Engineer: The target is a YbgC/FadM family acyl-CoA thioesterase from Hyphomicrobiales.

Target sequence: MSVRVYYEDTDLAGIVYHANYLKFMERARTETLRAYGITQTEQAKDDVYLSVVAMDIAFKAPARIDDLLTVEAVPVSTTGVRGTIAQRVLLGERELCTAMVTVVCMNAKGRPVRMPQVVRDLFASTEG

Starting minibinder: QRIRIFYFPLGGDFDPSEDSDFMREFLAEFVQDLLRSFGASEEEVAEYAEAARGADDATIAEFVKIMRKNDHNPERMAEAAREFLSALRERIAR

Predicted starting complex, target first:
Amino acid sequence: MSVRVYYEDTDLAGIVYHANYLKFMERARTETLRAYGITQTEQAKDDVYLSVVAMDIAFKAPARIDDLLTVEAVPVSTTGVRGTIAQRVLLGERELCTAMVTVVCMNAKGRPVRMPQVVRDLFASTEG
Amino acid sequence: QRIRIFYFPLGGDFDPSEDSDFMREFLAEFVQDLLRSFGASEEEVAEYAEAARGADDATIAEFVKIMRKNDHNPERMAEAAREFLSALRERIAR
Repeated sequence: MSVRVYYEDTDLAGIVYHANYLKFMERARTETLRAYGITQTEQAKDDVYLSVVAMDIAFKAPARIDDLLTVEAVPVSTTGVRGTIAQRVLLGERELCTAMVTVVCMNAKGRPVRMPQVVRDLFASTEG
Repeated sequence: QRIRIFYFPLGGDFDPSEDSDFMREFLAEFVQDLLRSFGASEEEVAEYAEAARGADDATIAEFVKIMRKNDHNPERMAEAAREFLSALRERIAR
């Protein structure tokens, strides 16, 4: 997924504010699911919501206004209880930010639930 | 330049004893990730996960309550998890 850095994404020094990397990564996860035919609104009809419960993120180098970033979201593995997604933010070949993101499924009452089969199949299709 | 974030899912009013096998597995996996992030060895992690899997429903409910109390403070969550599960493991081993 491509993200153009706009002025609104930057601080006074003209570099991307760290919290905005989390927003770019969330969009990339959303688009990865969408490409596999999974949308948050369709899952919500079955009372299933995907939620991040852990993130280990490293900020390696700054992005600046007008940079065209590549944001990756690669499902790595699942136990059926939780899934792990590897994410990177790239400028060309340079890694600016990396993360390991842990997700679970929960219902509207906030109770963790088993991952639906379609979600588990996504992780299996990219398991390497 | 490196940040670790943990959230315990703390929504609504639910009975943790409902589908308790899933809840045990969820808590075991959450505890594994949490403890690894704070330097636990894989052997230590496996021992605590096994203790969580062996817990009765009342113990699971108490563990959920402790985790909710320490939400957004992952270091305290890890400390509390270690203490609670270490005591539980000793009881189960008897």

Analyst: All structures and outcomes here come from computed predictions, not measurements.

Engineer: What does mutating the binder's leucine 10 to proline do?

Analyst: It comes out ahead in the prediction and becomes the current lead. In this loop, Leu10 only grazes target Gly110, and Pro10 grazes target Lys109 and Gly110. Contacts explain little, but proline restricts the backbone and may favor a useful loop shape.

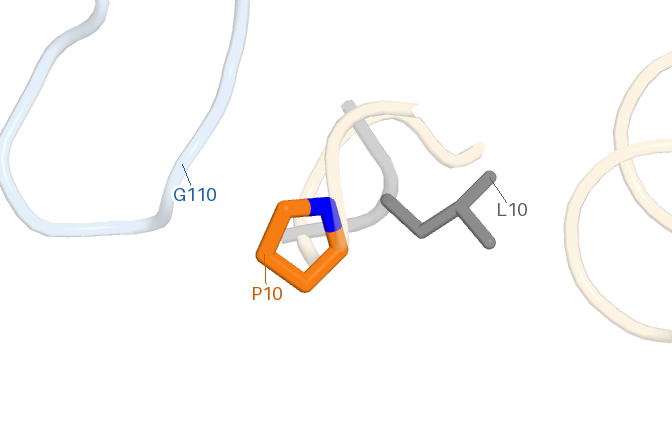
Leucine 10 to proline near target Gly110, with the old side chain gray, the new one orange and the target blue. Each close-up shows one of several predicted models, with close polar atoms joined by dashes; the discussion ignores those that don't recur across predictions.

Engineer: And phenylalanine 6 to leucine, in the binder's first strand?

Analyst: That variant falls far behind the current lead. Both side chains rest against target Ala54, so the contacts give no clear cause. A broad ring may cover that small residue better than a branched chain.

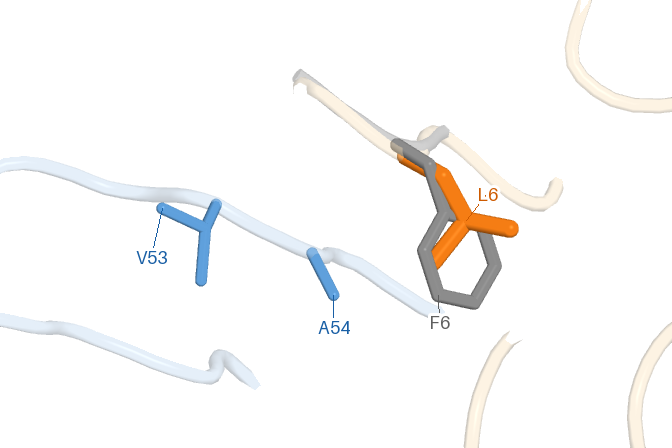
Phenylalanine 6 to leucine, beside target Val53 and Ala54.

Engineer: How about tyrosine 7 to phenylalanine with glycine 11 to methionine?

Analyst: The pair comes out ahead, and both mutations are kept. Phe7, lacking tyrosine's hydroxyl, retains the backbone hydrogen bond and packing with target Val53 and adds target Val52. In the loop, Met11 lies against target Arg111, which glycine only brushed. Either mutation could be responsible.

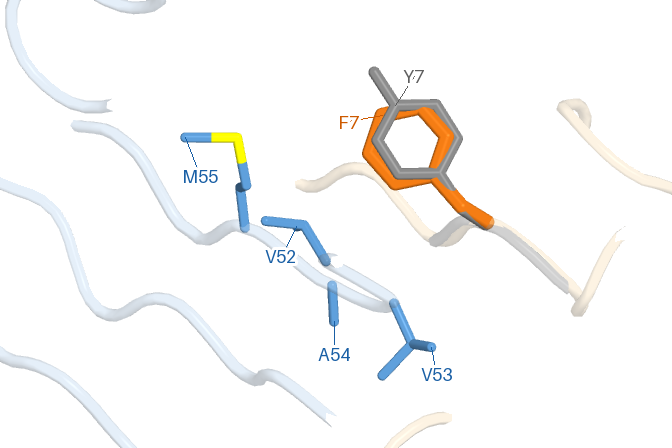
Tyrosine 7 to phenylalanine, along target Val52 to Met55.

Engineer: What about glutamine 1 to leucine with phenylalanine 22 to glutamine?

Analyst: The prediction puts this far behind. Leu1 adds packing with target His18 and Phe59, but in the binder's first helix, Gln22 loses the ring's contacts with target Val81 and Pro112. A polar amide probably suits that nonpolar patch poorly, though the two effects aren't separated.

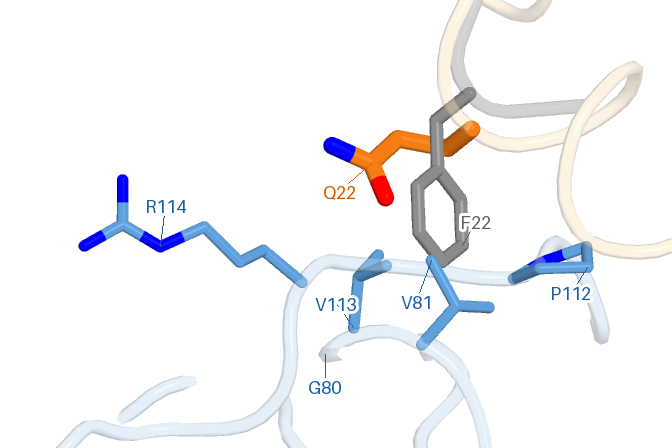
Phenylalanine 22 to glutamine, among target Val81, Pro112, Val113 and Arg114.

Engineer: In that helix, what comes of glutamate 25 to serine with phenylalanine 26 to tryptophan?

Analyst: They come out far behind. Position 25 hardly reaches target Val81 either way, and Trp26 meets target Val81, Val104 and Pro112 just as Phe26 does. However, binder Glu29 loses its salt bridge to target Arg82. The bulkier ring may shift the helix, or serine may destabilize it.

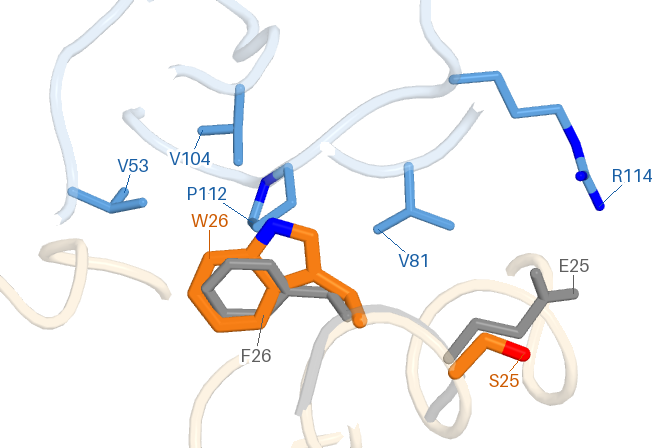
Phenylalanine 26 to tryptophan and glutamate 25 to serine, near target Val81, Val104 and Pro112.

Engineer: And arginine 4 to lysine with aspartate 71 to asparagine?

Analyst: This variant moves ahead and becomes the current lead. Lys4 keeps arginine's positive charge and its packing against target Asp56, while loop position 71 has no lasting target contact before or after. Binder Ile3 gains packing with target Ile57, perhaps reflecting a better seated strand, but neither mutation can be credited alone.

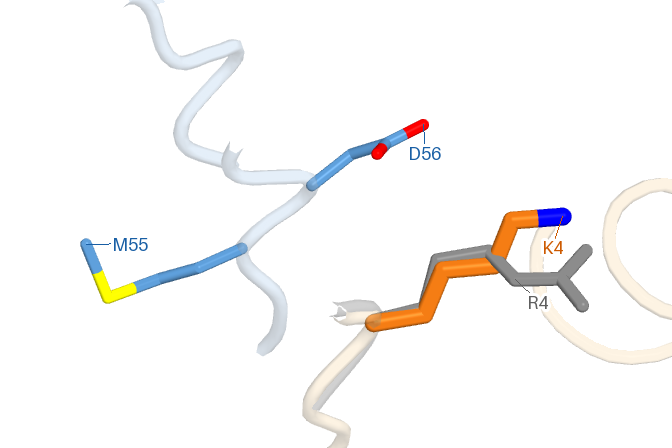
Arginine 4 to lysine, beside target Met55 and Asp56.

Engineer: What happens with proline 10 to glycine?

Analyst: It comes out behind. Pro10 sits against target Gly110 in the current lead, whereas glycine only skims it, and packing with target Val52, Val53 and Ile57 is reduced elsewhere. That fits the idea that this loop benefits from a restrained backbone.

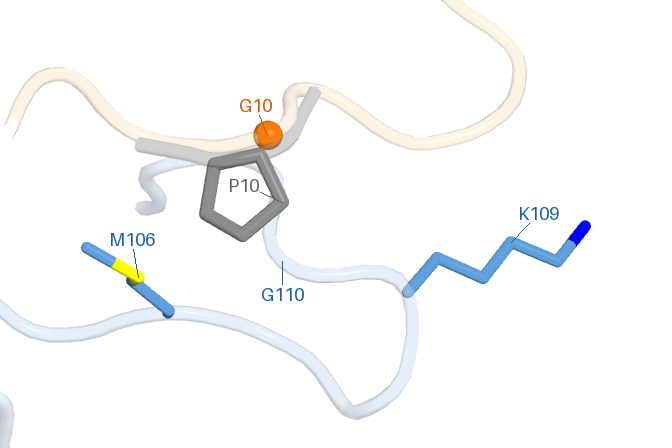
Proline 10 to glycine, near target Met106, Lys109 and Gly110.

Engineer: How does phenylalanine 7 to leucine fare with proline 9 to glutamine?

Analyst: Far behind in the prediction. Leu7 keeps the backbone bond but stops packing against target Val52 and Val53. Gln9 gains hydrogen bonds to target Ser51 and the Val52 backbone, yet gives up proline's contact with target Pro112. Losing proline's rigidity may outweigh the new bonds, though leucine could contribute.

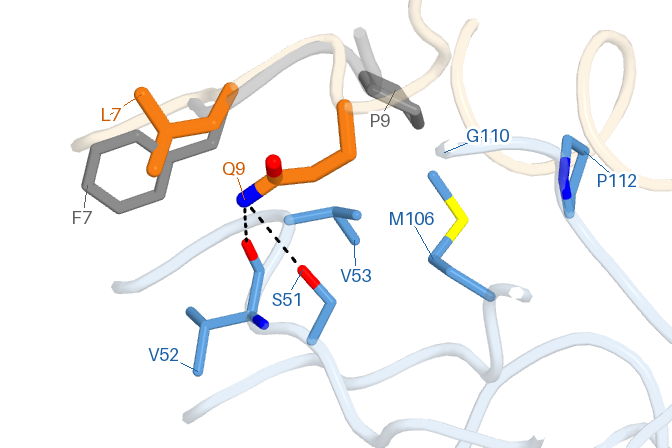
Proline 9 to glutamine and phenylalanine 7 to leucine, near target Ser51, Val52, Val53 and Pro112.

Engineer: And isoleucine 3 to leucine with phenylalanine 22 to asparagine?

Analyst: Together they land far behind. Leu3 keeps its backbone bond to target Ile57 but no longer packs against it, and Asn22 loses target Val81 and Arg114. New salt bridges form elsewhere, apparently without making up for the lost packing.

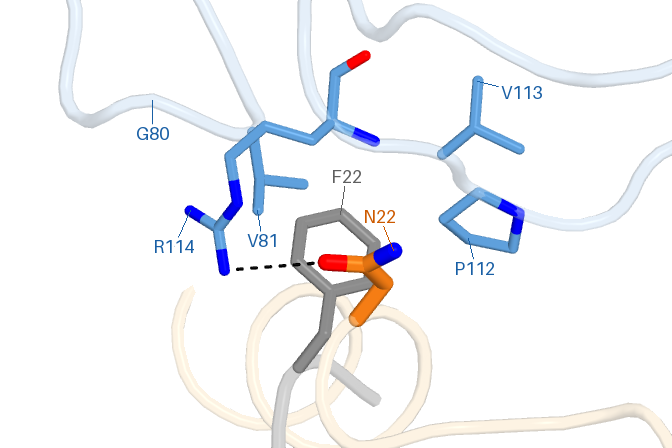
Phenylalanine 22 to asparagine, among target Val81, Pro112, Val113 and Arg114.

Engineer: What about phenylalanine 7 to valine with arginine 24 to lysine?

Analyst: It comes out about level, so the current lead stays. Val7 loses the ring's packing with target Val52 and Val53 but preserves the backbone bond. Helix position 24 makes no persistent target contact with either residue. This suggests the ring at position 7 is dispensable.

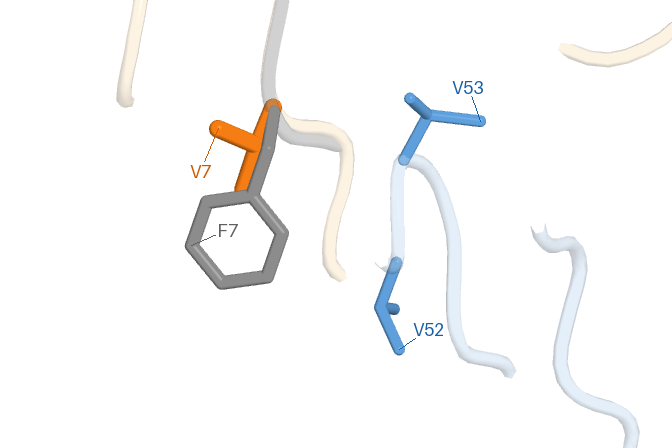
Phenylalanine 7 to valine, beside target Val52 and Val53.

Engineer: And glutamine 1 to tryptophan with methionine 23 to aspartate?

Analyst: This variant is predicted to come out far behind. Trp1 adds packing with target His18 and Phe59, while Asp23 trades methionine's packing against target Arg111 and Pro112 for a salt bridge to that arginine. A short, charged side chain may be a poor replacement for nonpolar cover, but its effect isn't isolated.

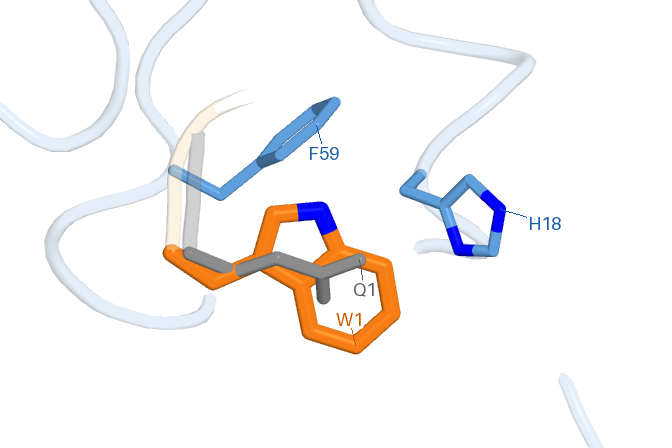
Glutamine 1 to tryptophan, beside target His18 and Phe59.

Engineer: What if glutamine 1 to threonine accompanies phenylalanine 22 to glutamine?

Analyst: That ends up far behind. Thr1 keeps the backbone bond to target Phe59, while Gln22 again loses target Val81 and Pro112. Polar replacements at position 22 fare badly with different partner mutations, which points to losing Phe22 as the likely cause.

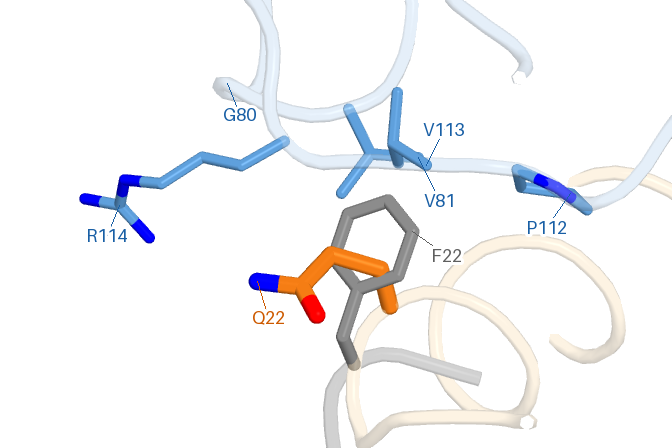
Phenylalanine 22 to glutamine, with target Gly80, Val81 and Pro112 to Arg114.

Engineer: How about aspartate 19 to serine with phenylalanine 30 to glutamate?

Analyst: The pair falls far behind. In the loop, Ser19 loses aspartate's salt bridge to target Arg114. In the helix, Glu30 swaps packing against target Val53 for a salt bridge to target Arg82. Either loss may matter, and placing a charge beside valine could carry its own cost.

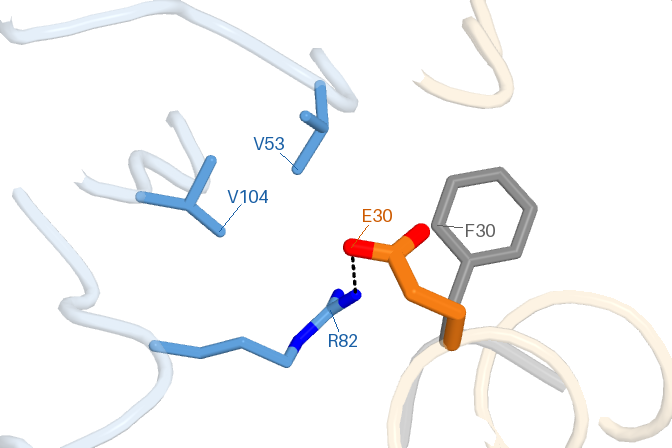
Phenylalanine 30 to glutamate, near target Val53, Arg82 and Val104.

Engineer: What does phenylalanine 84 to tyrosine do?

Analyst: It finishes roughly even and isn't carried forward. The position is in the binder's fourth helix, where neither ring steadily touches the target, so the added hydroxyl probably has little bearing on the interface.

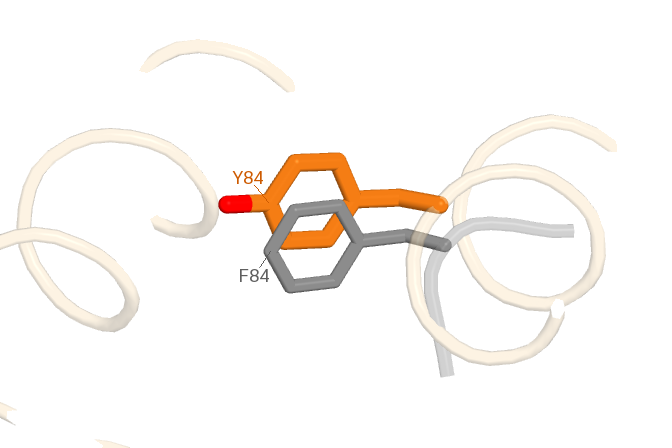
Phenylalanine 84 to tyrosine, with no target residue close enough to draw.

Engineer: And glutamate 18 to arginine with glutamate 29 to tryptophan?

Analyst: The prediction places them far behind. Arg18 loses the loop's backbone hydrogen bond to target Arg111. Trp29 lies against target Val53, Arg82 and Thr102, but gives up glutamate's hydrogen bond to target Thr79 and salt bridge to Arg82. Both mutations remove negative charge near target arginines, a plausible cost.

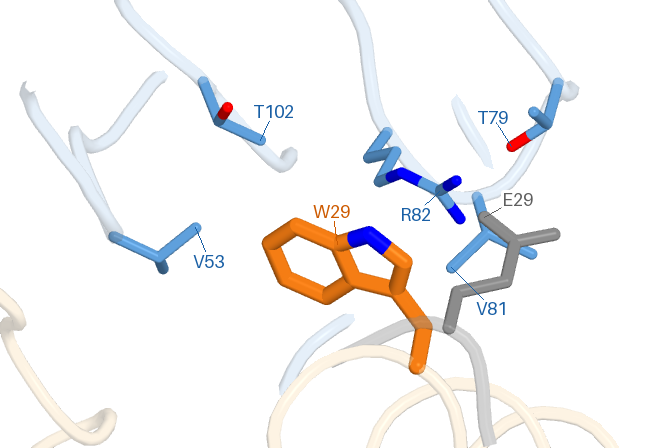
Glutamate 29 to tryptophan, among target Val53, Thr79, Arg82 and Thr102.

Engineer: What about glutamine 1 to asparagine with phenylalanine 7 to asparagine?

Analyst: They come out about level, leaving the current lead unchanged. Asn1 adds packing with target Phe59, and Asn7 loses it with target Val52 and Val53. Both keep their backbone bonds, so strand pairing may matter more than the side chains at these positions.

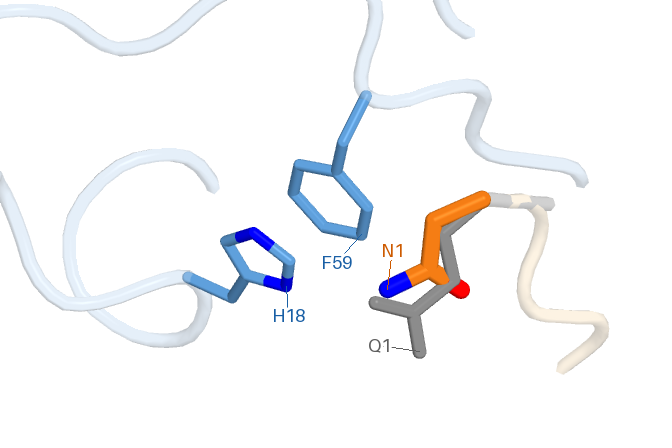
Glutamine 1 to asparagine, beside target His18 and Phe59.

Engineer: And phenylalanine 7 to tyrosine with glutamate 25 to lysine?

Analyst: That variant comes out behind. Tyr7 retains only the backbone bond to target Val53. Lys25 reaches target Val81 and hydrogen bonds to the target's Thr79 backbone, but the binder's loop loses backbone bonds to target Lys109 and Gly110. Since position 7 tolerates lost packing in other variants, the hydroxyl or the charge reversal near a basic surface may be the cause.

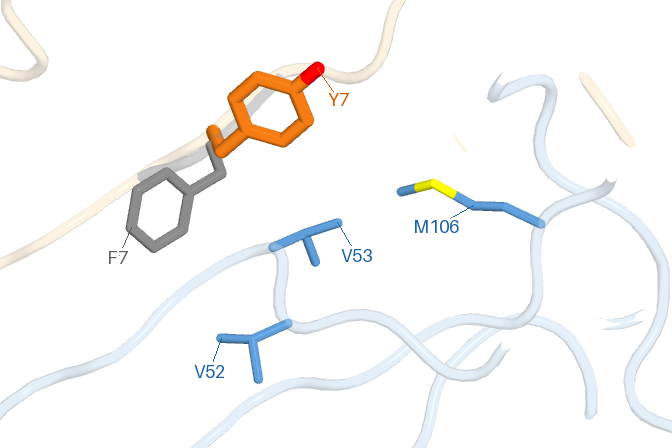
Phenylalanine 7 to tyrosine, near target Val52, Val53 and Met106.

Engineer: Which design is best overall?

Analyst: The one combining arginine 4 to lysine, tyrosine 7 to phenylalanine, leucine 10 to proline, glycine 11 to methionine and aspartate 71 to asparagine. It comes out far ahead of the start, with a confidently predicted interface.

Final sequence: QRIKIFFFPPMGDFDPSEDSDFMREFLAEFVQDLLRSFGASEEEVAEYAEAARGADDATIAEFVKIMRKNNHNPERMAEAAREFLSALRERIAR

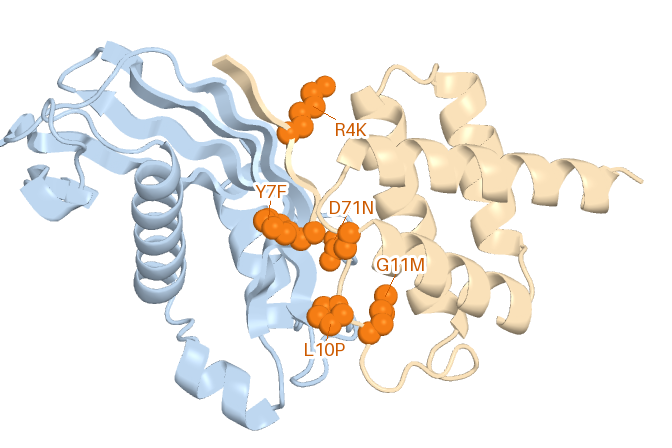
The final complex, with the target pale blue, the binder pale orange and the side chains that differ from the start as orange spheres.

Engineer: So what does this target want from a binder?

Analyst: The predictions favor a strand whose positions 1, 3, 5 and 7 pair through the backbone with target Phe59, Ile57, Met55 and Val53. Phenylalanine is strongly preferred to leucine at position 6, over target Ala54, while position 7 appears more tolerant. In the following loop, they favor Pro10 over leucine or glycine, with Pro9 and Met11 as possible contributors beside target Pro112.

On the binder's helix, they favor nonpolar Phe22, Met23, Phe26 and Phe30 against target Val53, Val81, Val104 and Pro112, flanked by acidic binder residues, Asp19 and Glu29, facing target Arg114 and Arg82. That evidence comes from paired mutations, so individual roles are inferred. The predictions argue against loosening the loop, enlarging Phe26, removing those acids, or trading the helix's nonpolar packing for polar side chains, even when a new salt bridge appears.